Target, a bacterial DUF2591 domain-containing protein: MNIEKSLKDIRIACKIADWFSIEQNVDYDFDISLGVLFAEGRMVFYNGNILEFTESITPDRIKYRYHYMTADCDLIFRYDNVPHHSEISTFPDHKHFPEKIIESNPVNIKEIIEEIIESLLAGST

Starting antibody Fv: VH: EVQLVQSGAEVKKPGESLKISCKGSGYSLDDDIIGWVRQMPGEGLEWLGIIVFYVTITKYSPSFQGQVTISVDKSINTAYLHWSSLKASDTAMYFCARITKAKETRQDNYLWFDPWGQGTLVTVSS VL: EIQMTQSPSTLSASVGDRVTITCRASQSTNNAVAWYQQKPGKAPKLLIYKATTLASGVPSRFSASGSGTEFTLTISGLQPDDFATYYCQQMVHFLAAFGQGTKVEIK

Predicted starting complex, target first:
């Protein structure tokens, strides 16, 4: 795992996001020799929308959750890479979860901030 | 000493393409938002648009949307203003400038331009 | 979109005069006005930011005030170097607006 790139992406994403946010609280801890990184944060953008996130990197895995919502806490989008759990009493029956988790290519905080900024600039009056 | 250095004056004919440049001298533009401003002969300053340098996201003035393209080349620390087909009415001085904010506040309403590039005179005539 | 209306368009004055330039915003904002000086063929130079704060190296004869929708730039004791064009500017959510400019000419 190359956590130096992830550290750079976090630093750049925070600096870019600062142009568009009214609040930013981001904490991270890392050990380059162990190849570990833990990050978490909350950003409030000038339109009132909120990003909450966690990112965990170890030598054997990457885990993330990015949750972007309105000021009233209504979901706009969420990216995560945790497995979905379905209760299946009879195979192959499924229930559609009320909250949709979008599977995608792996994402990082820089790409999430890019998506948010593009939306903010497109929506300006 | 942060400086924005623009490309030299251009003399063009209508219908020709043009790309003018704005290079960060002595510092990286990676954390910056770069704006472009037009000044027609004898007239005031008009904002054209901005680019968030590192992520290449642009916002244009509604009056200029579709008339010019703002872009960057991160490998040479440079922002561009590009016309695919120049008009005589594009004759103007063009400035790039860095957007700056107050470091001691998180409010986004304290934004201004500093520093400015030296300007690029574009003359379009038949 | 905020529009900035600047007056007067042209101002004739003598060395030593006190001059005042007014800029009016179309909507009340958080008072985030900047003022620039521009000489012919040159880039604008920042004079004032955050409505009232002098930029580094700007002489103390320059001052600015205002809130809400009305903002002023004042030059107390006009000097030969001050004959130039002056612009106010606001930026809200990365939409910038400049005043039309005030040319300060020698009388």
């Amino acid at each position: 795992m190359n956590i130096e790139k992830s550290l750079k992406d976090i630093r750049i994403a925070c600096k870019i996001a600062d142009w568009f946010s009214i609040e930013q609280n981001v904490d991270y801890d890392f050990d380059i020799s162990l190849g570990v990184l833990f990050a978490e944060g909350r950003m409030v953008f000038y339109n009132g929308n909120i990003l909450e996130f966690t990112e965990s990197i170890t030598p054997d895995r990457i885990k993330y959750r990015y949750h972007y919502m309105t000021a009233d806490c209504d979901l706009i989008f969420r990216y995560d890479n945790v497995p979905h759990h379905s209760e299946i009493s009879t195979f192959p029956d499924h229930k559609h979860f009320p909250e949709k988790i979008i599977e995608s290519n792996p994402v990082n905080i820089k790409e999430i901030i890019e998506e948010i900024i593009e939306s903010l600039l497109a929506g300006s009056t | 000493e942060v400086q924005l250095v623009q490309s030299g004056a251009e003399v063009k004919k209508p219908g020709e393409s043009l790309k003018i440049s704005c290079k960060g001298s002595g510092y990286s533009l990676d954390d910056d938002i770069i704006g472009w401003v037009r000044q027609m002969p004898g007239e005031g300053l008009e904002w054209l648009g901005i680019i968030v340098f590192y992520v290449t996201i642009t916002k244009y003035s509604p009056s200029f949307q579709g008339q010019v393209t703002i872009s960057v080349d991160k490998s040479i620390n440079t922002a561009y203003l590009h016309w695919s087909s120049l008009k005589a009415s594009d004759t103007a001085m063009y400035f790039c400038a860095r957007i700056t904010k107050a470091k001691e506040t998180r409010q986004d309403n304290y934004l201004w331009f500093d520093p400015w590039g030296q300007g690029t005179l574009v003359t379009v005539s038949s | 979109e905020i529009q900035m209306t600047q007056s007067p368009s042209t101002l004739s004055a003598s060395v030593g005069d006190r001059v005042t330039i007014t800029c009016r915003a179309s909507q009340s904002t958080n008072n985030a006005v900047a003022w620039y000086q521009q000489k012919p063929g040159k880039a604008p130079k920042l004079l004032i930011y955050k409505a009232t704060t002098l930029a580094s190296g700007v002489p103390s004869r320059f001052s600015a005030s205002g809130s809400g929708t009305e903002f002023t730039l004042t030059i107390s004791g006009l000097q030969p170097d001050d004959f130039a064009t002056y612009y106010c500017q606001q930026m809200v959510h990365f939409l910038a607006a400049f005043g039309q400019g005030t040319k300060v000419e020698i009388k």

The site is a mostly helical surface where Ile12, Ile16, Trp19, Phe20, Ile117 and Leu121 lie among charged residues. Antibody residues carry H: or L: for the heavy or light chain, numbered sequentially along each, and target residues have no prefix. All structures and binding effects here are computed, not measured, and may be mistaken. Each mutant is built on and compared with the template, the best design so far.

Is H:V55R + H:T58Y + H:I99F better, worse or the same as the template for binding?

Result: Far worse, by prediction. In CDR-H2, H:Val55 rests against Glu114. Arginine makes a salt bridge there but also approaches Lys110, so repulsion may contribute. H:Tyr58 finds no steady partner, and H:Phe99 in CDR-H3 still meets Trp19.

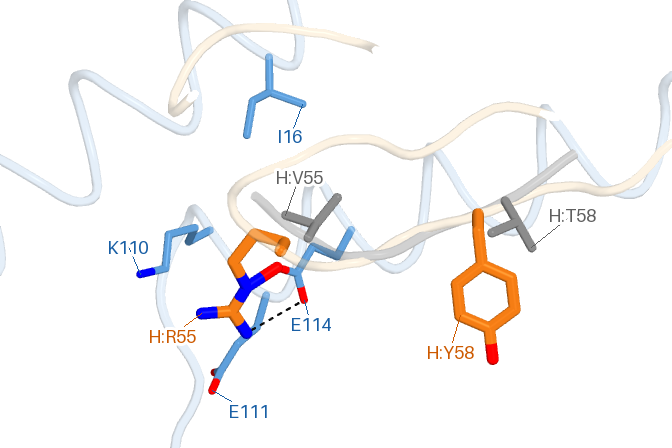
H:V55R + H:T58Y near Lys110 and Glu114, with old side chains gray, new ones orange and target residues blue. The close-ups each come from a single predicted structure, whose polar contacts are dashed; the discussion ignores those that don't recur across predictions.

How is binding affected by H:L111R + L:F94W?

Result: Hardly at all in the model, so the template stays. H:Arg111 in CDR-H3 keeps leucine's contact with Trp19 and adds a hydrogen bond to its backbone. In CDR-L3, L:Trp94 covers Trp19, Phe20 and Leu121 as phenylalanine does, suggesting that another aromatic ring can serve.

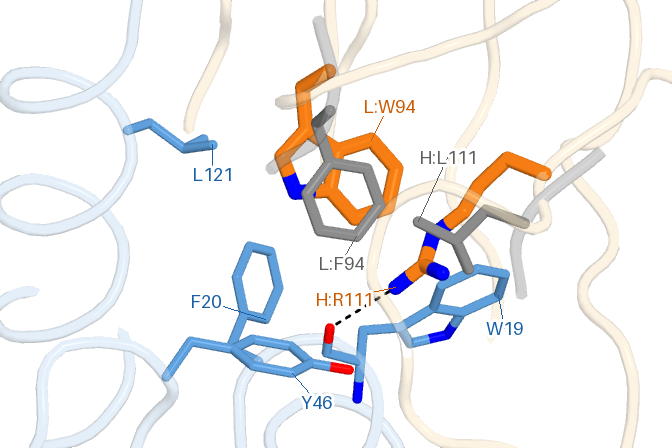
H:L111R + L:F94W with Trp19, Phe20 and Leu121.

H:Y54R + H:K101F + L:H93N would impair recognition. True?

Result: True, predicted recognition suffers. H:Arg54 in CDR-H2 keeps Ile12 and Ile16 but loses Lys110, while H:Phe101 in CDR-H3 gives up lysine's salt bridge and hydrogen bond to Asp18. Either loss could matter. L:Asn93 retains Tyr46 and adds Ser124.

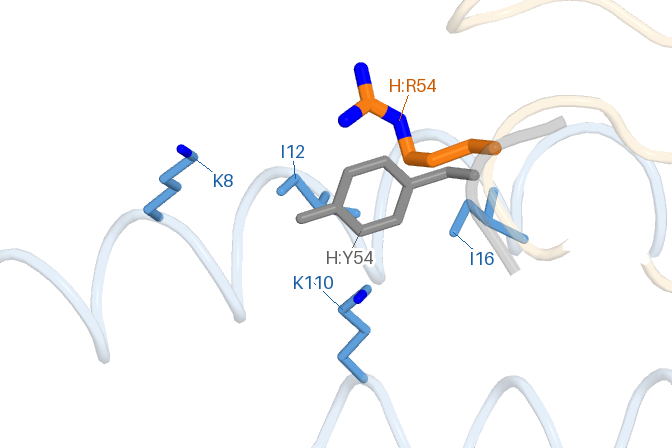
H:Y54R with Ile12, Ile16 and Lys110.

Does H:D31K + H:I33E bind better, worse or the same?

Result: It is predicted to be far worse. The antibody cannot be placed reliably, so its new contacts are unknown. In the template's CDR-H1, H:Asp31 pairs with Lys15 and H:Ile33 lies against Trp19 and Phe20. Reversing one charge and putting another beside those rings are both plausible costs.

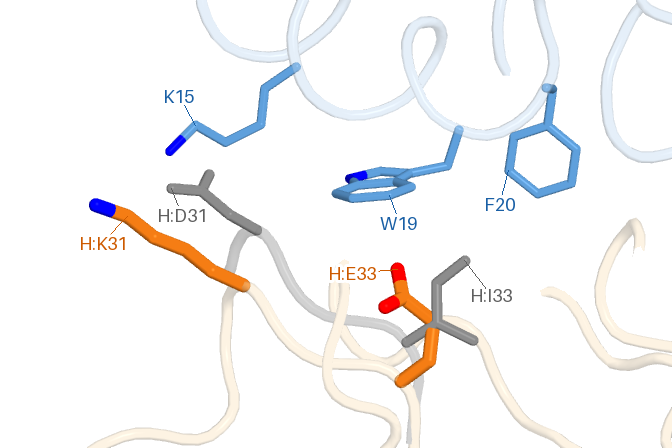
H:D31K + H:I33E with Lys15, Trp19 and Phe20.

What does L:F94L + L:L95G do to binding?

Result: Modelled binding drops sharply. The smaller L:Leu94 reaches Trp19 and Phe20 but not Leu121, and L:Gly95 loses a glancing contact with Thr125. H:Ile33 and H:Val52 also leave Phe20, which suggests a loosening of the hydrophobic centre.

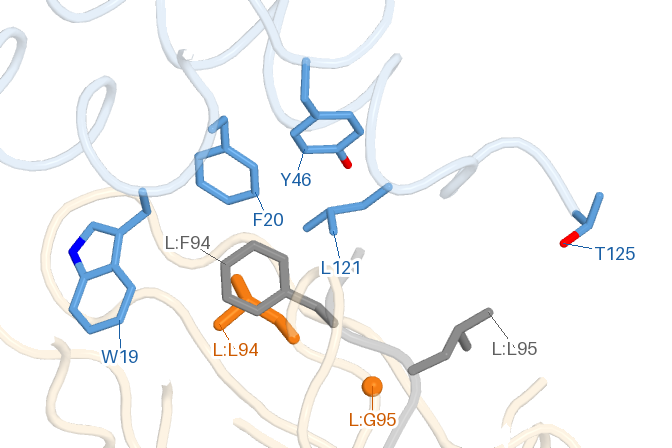
L:F94L + L:L95G with Trp19, Phe20, Leu121 and Thr125.

H:K59W + L:F94M would weaken recognition. Is that so?

Result: Yes, according to the prediction. H:Trp59 in CDR-H2 preserves lysine's contacts with Leu121 but loses its hydrogen bond to Ser124. L:Met94 touches the same residues as phenylalanine, though a flexible chain may fit them less well than a ring.

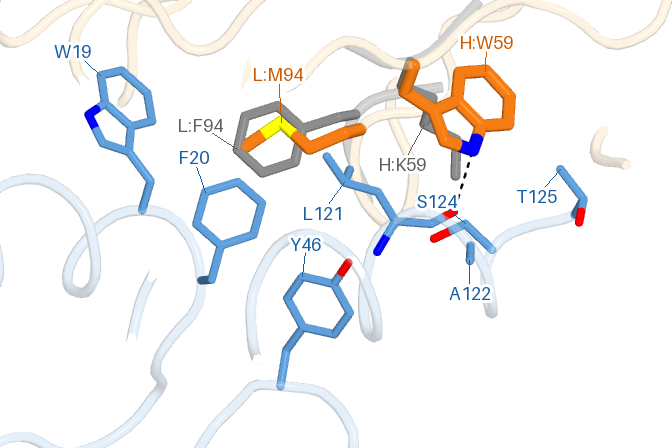
H:K59W + L:F94M with Trp19, Phe20, Leu121 and Ser124.

Is H:Y54E + L:H93G ahead of the template, behind it or level?

Result: About level, as computed, and it is not kept. H:Glu54 holds tyrosine's contacts and adds a salt bridge to Lys110, while L:Gly93 lets go of Tyr46. A gain and a loss may cancel, or both may be small.

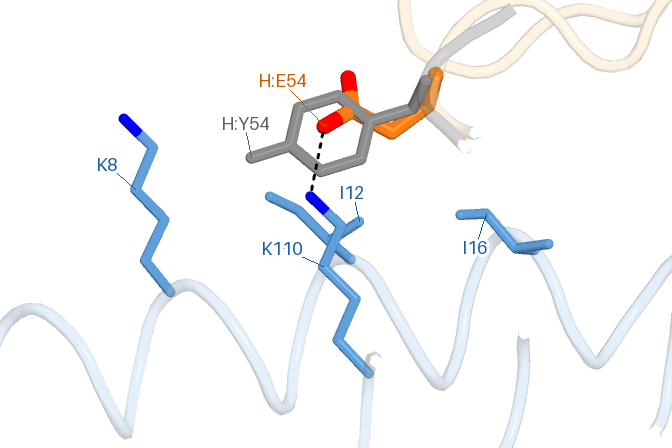
H:Y54E with Ile12, Ile16 and Lys110.

How does binding respond to H:I33V + H:K101G?

Result: Negatively, in the model. The shorter H:Val33 keeps Trp19 but misses Phe20. H:Gly101 loses the bonds to Asp18 and only grazes Trp19. A new salt bridge from H:Asp30 to Lys8 apparently cannot compensate.

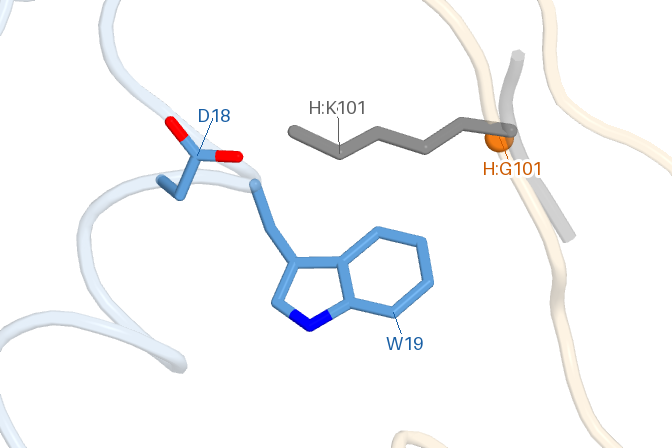
H:K101G with Asp18 and Trp19.

True or false: H:I33V + H:V52Y would impair recognition?

Result: True, and the predicted loss is large. H:Val33 again misses Phe20. In CDR-H2, H:Tyr52 adds Trp19 to valine's contact with Phe20, but H:Tyr54 comes off Ile16. The bulky ring may displace its neighbours.

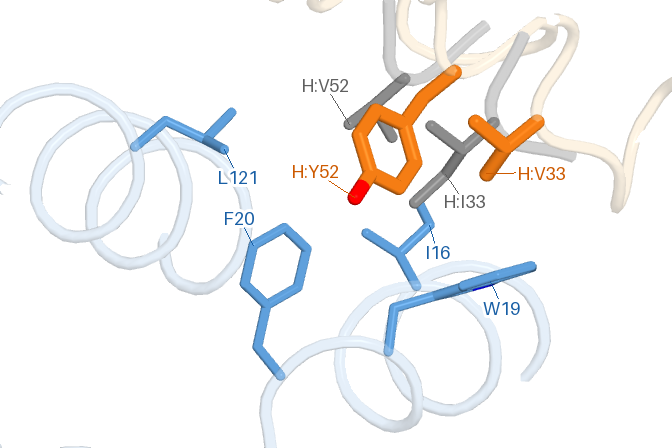
H:I33V + H:V52Y with Ile16, Trp19 and Phe20.

Would you rank H:Y54F + H:I99H + L:H93K better, worse or the same?

Result: It is computed to be worse. H:Phe54 and H:His99 keep their predecessors' partners, while L:Lys93 loses Tyr46. Glycine loses that contact too without an overall penalty, so the contacts leave the cause unclear. Polar histidine may suit Trp19 less than isoleucine does.

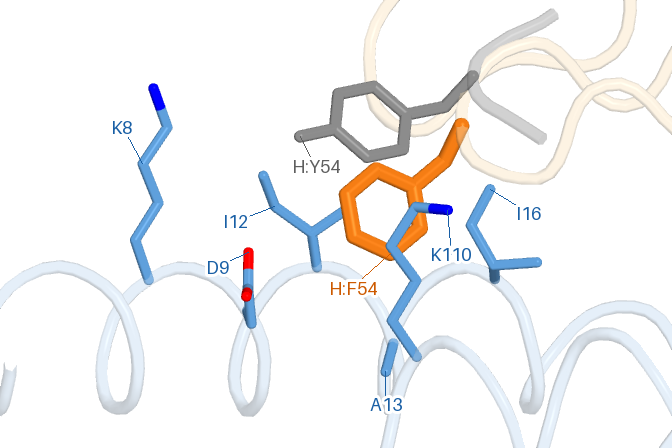
H:Y54F with Ile12, Ile16 and Lys110.

How is binding affected by H:I57V + H:K101Y?

Result: Predicted binding improves, and this mutant becomes the template. H:Val57 in CDR-H2 releases Glu114 but keeps Ile117 and Glu118. H:Tyr101 gives up the salt bridge, yet lies against Asp18 and Trp19 and hydrogen-bonds to Asp18, whose backbone also gains a bond from H:Lys103. Phenylalanine and glycine at H:101 lack a polar side chain, which may explain the contrast, although no mutation is tested alone.

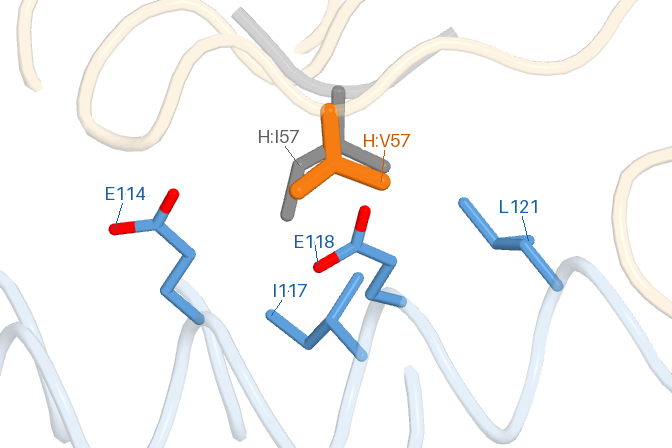
H:I57V with Glu114, Ile117 and Glu118.

H:D31E + H:I99M + L:H93L would impair recognition. True?

Result: Not true; recognition is expected to improve, and this becomes the template. H:Glu31 still touches Lys15 but loses aspartate's salt bridges to Arg11 and Lys15. H:Met99 stays on Trp19, H:Leu111 regains that ring, and L:Leu93 contacts Ser124 as well as Tyr46. Better packing may outweigh the lost charge pairs.

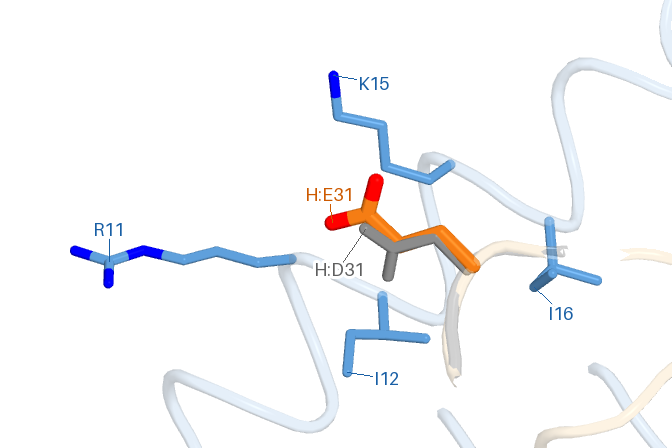
H:D31E with Arg11 and Lys15.

Is H:D30I + H:R106G + L:V33L better, worse or the same?

Result: About the same by prediction, so the template stands. H:Ile30 in CDR-H1 keeps Ile12 but loses the salt bridge to Lys8. H:Gly106 in CDR-H3 drops the bonds to Ile22 and Glu23, and neither residue at L:33 steadily touches the target. Those salt bridges may be worth little, or new hydrogen bonds to Asp18 and Ser124 may offset their loss.

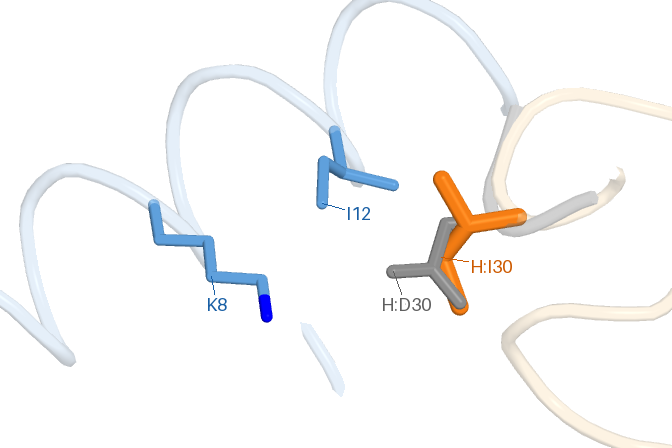
H:D30I with Lys8 and Ile12.

What happens to binding with H:V52G + H:Y54T?

Result: It falls steeply in the model. H:Gly52 loses Ile16, and H:Thr54 keeps Ile12 but loses Lys110 and tyrosine's hydrogen bond to Asp9. Shrinking both side chains probably leaves this patch poorly covered.

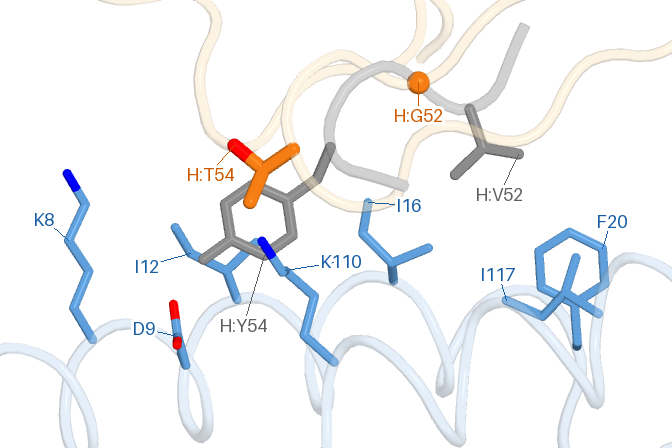
H:V52G + H:Y54T with Asp9, Ile12, Ile16 and Lys110.

The best design overall carries H:D31E + H:I57V + H:I99M + H:K101Y + L:H93L. Its interface is modelled with confidence, and it is predicted to bind far better than the start.

Final sequence: VH: EVQLVQSGAEVKKPGESLKISCKGSGYSLDEDIIGWVRQMPGEGLEWLGIIVFYVTVTKYSPSFQGQVTISVDKSINTAYLHWSSLKASDTAMYFCARMTYAKETRQDNYLWFDPWGQGTLVTVSS VL: EIQMTQSPSTLSASVGDRVTITCRASQSTNNAVAWYQQKPGKAPKLLIYKATTLASGVPSRFSASGSGTEFTLTISGLQPDDFATYYCQQMVLFLAAFGQGTKVEIK

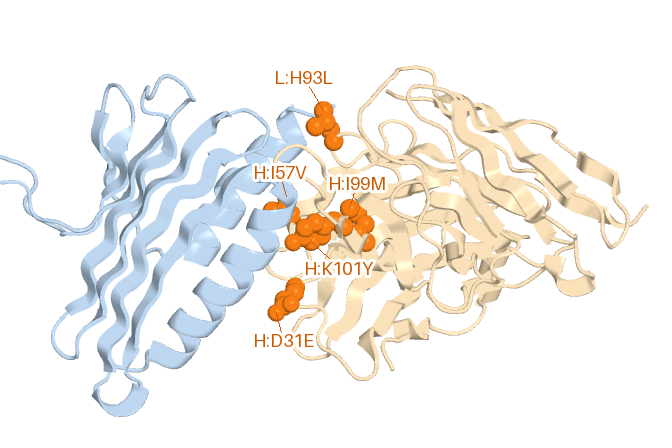
The final complex, with the target pale blue, the antibody pale orange and the mutated side chains as orange spheres.

What, then, does this target want? Because the mutations come in groups, each preference is an inference. The predictions favor hydrophobic cover over Ile16, Trp19, Phe20 and Leu121: isoleucine at H:33, a compact valine at H:52, a nonaromatic chain such as methionine at H:99, and an aromatic ring at L:94.

Around that centre, they favor side chains that both pack and make polar bonds: tyrosine at H:101 for Asp18, tyrosine or perhaps glutamate at H:54, and lysine at H:59 for Leu121 and Ser124. Valine at H:57, leucine at L:93 and an acid at H:31 also fit. They disfavor positive charges facing Lys15 or Lys110, an acid against Trp19 and Phe20, and either great bulk or no side chain at H:52.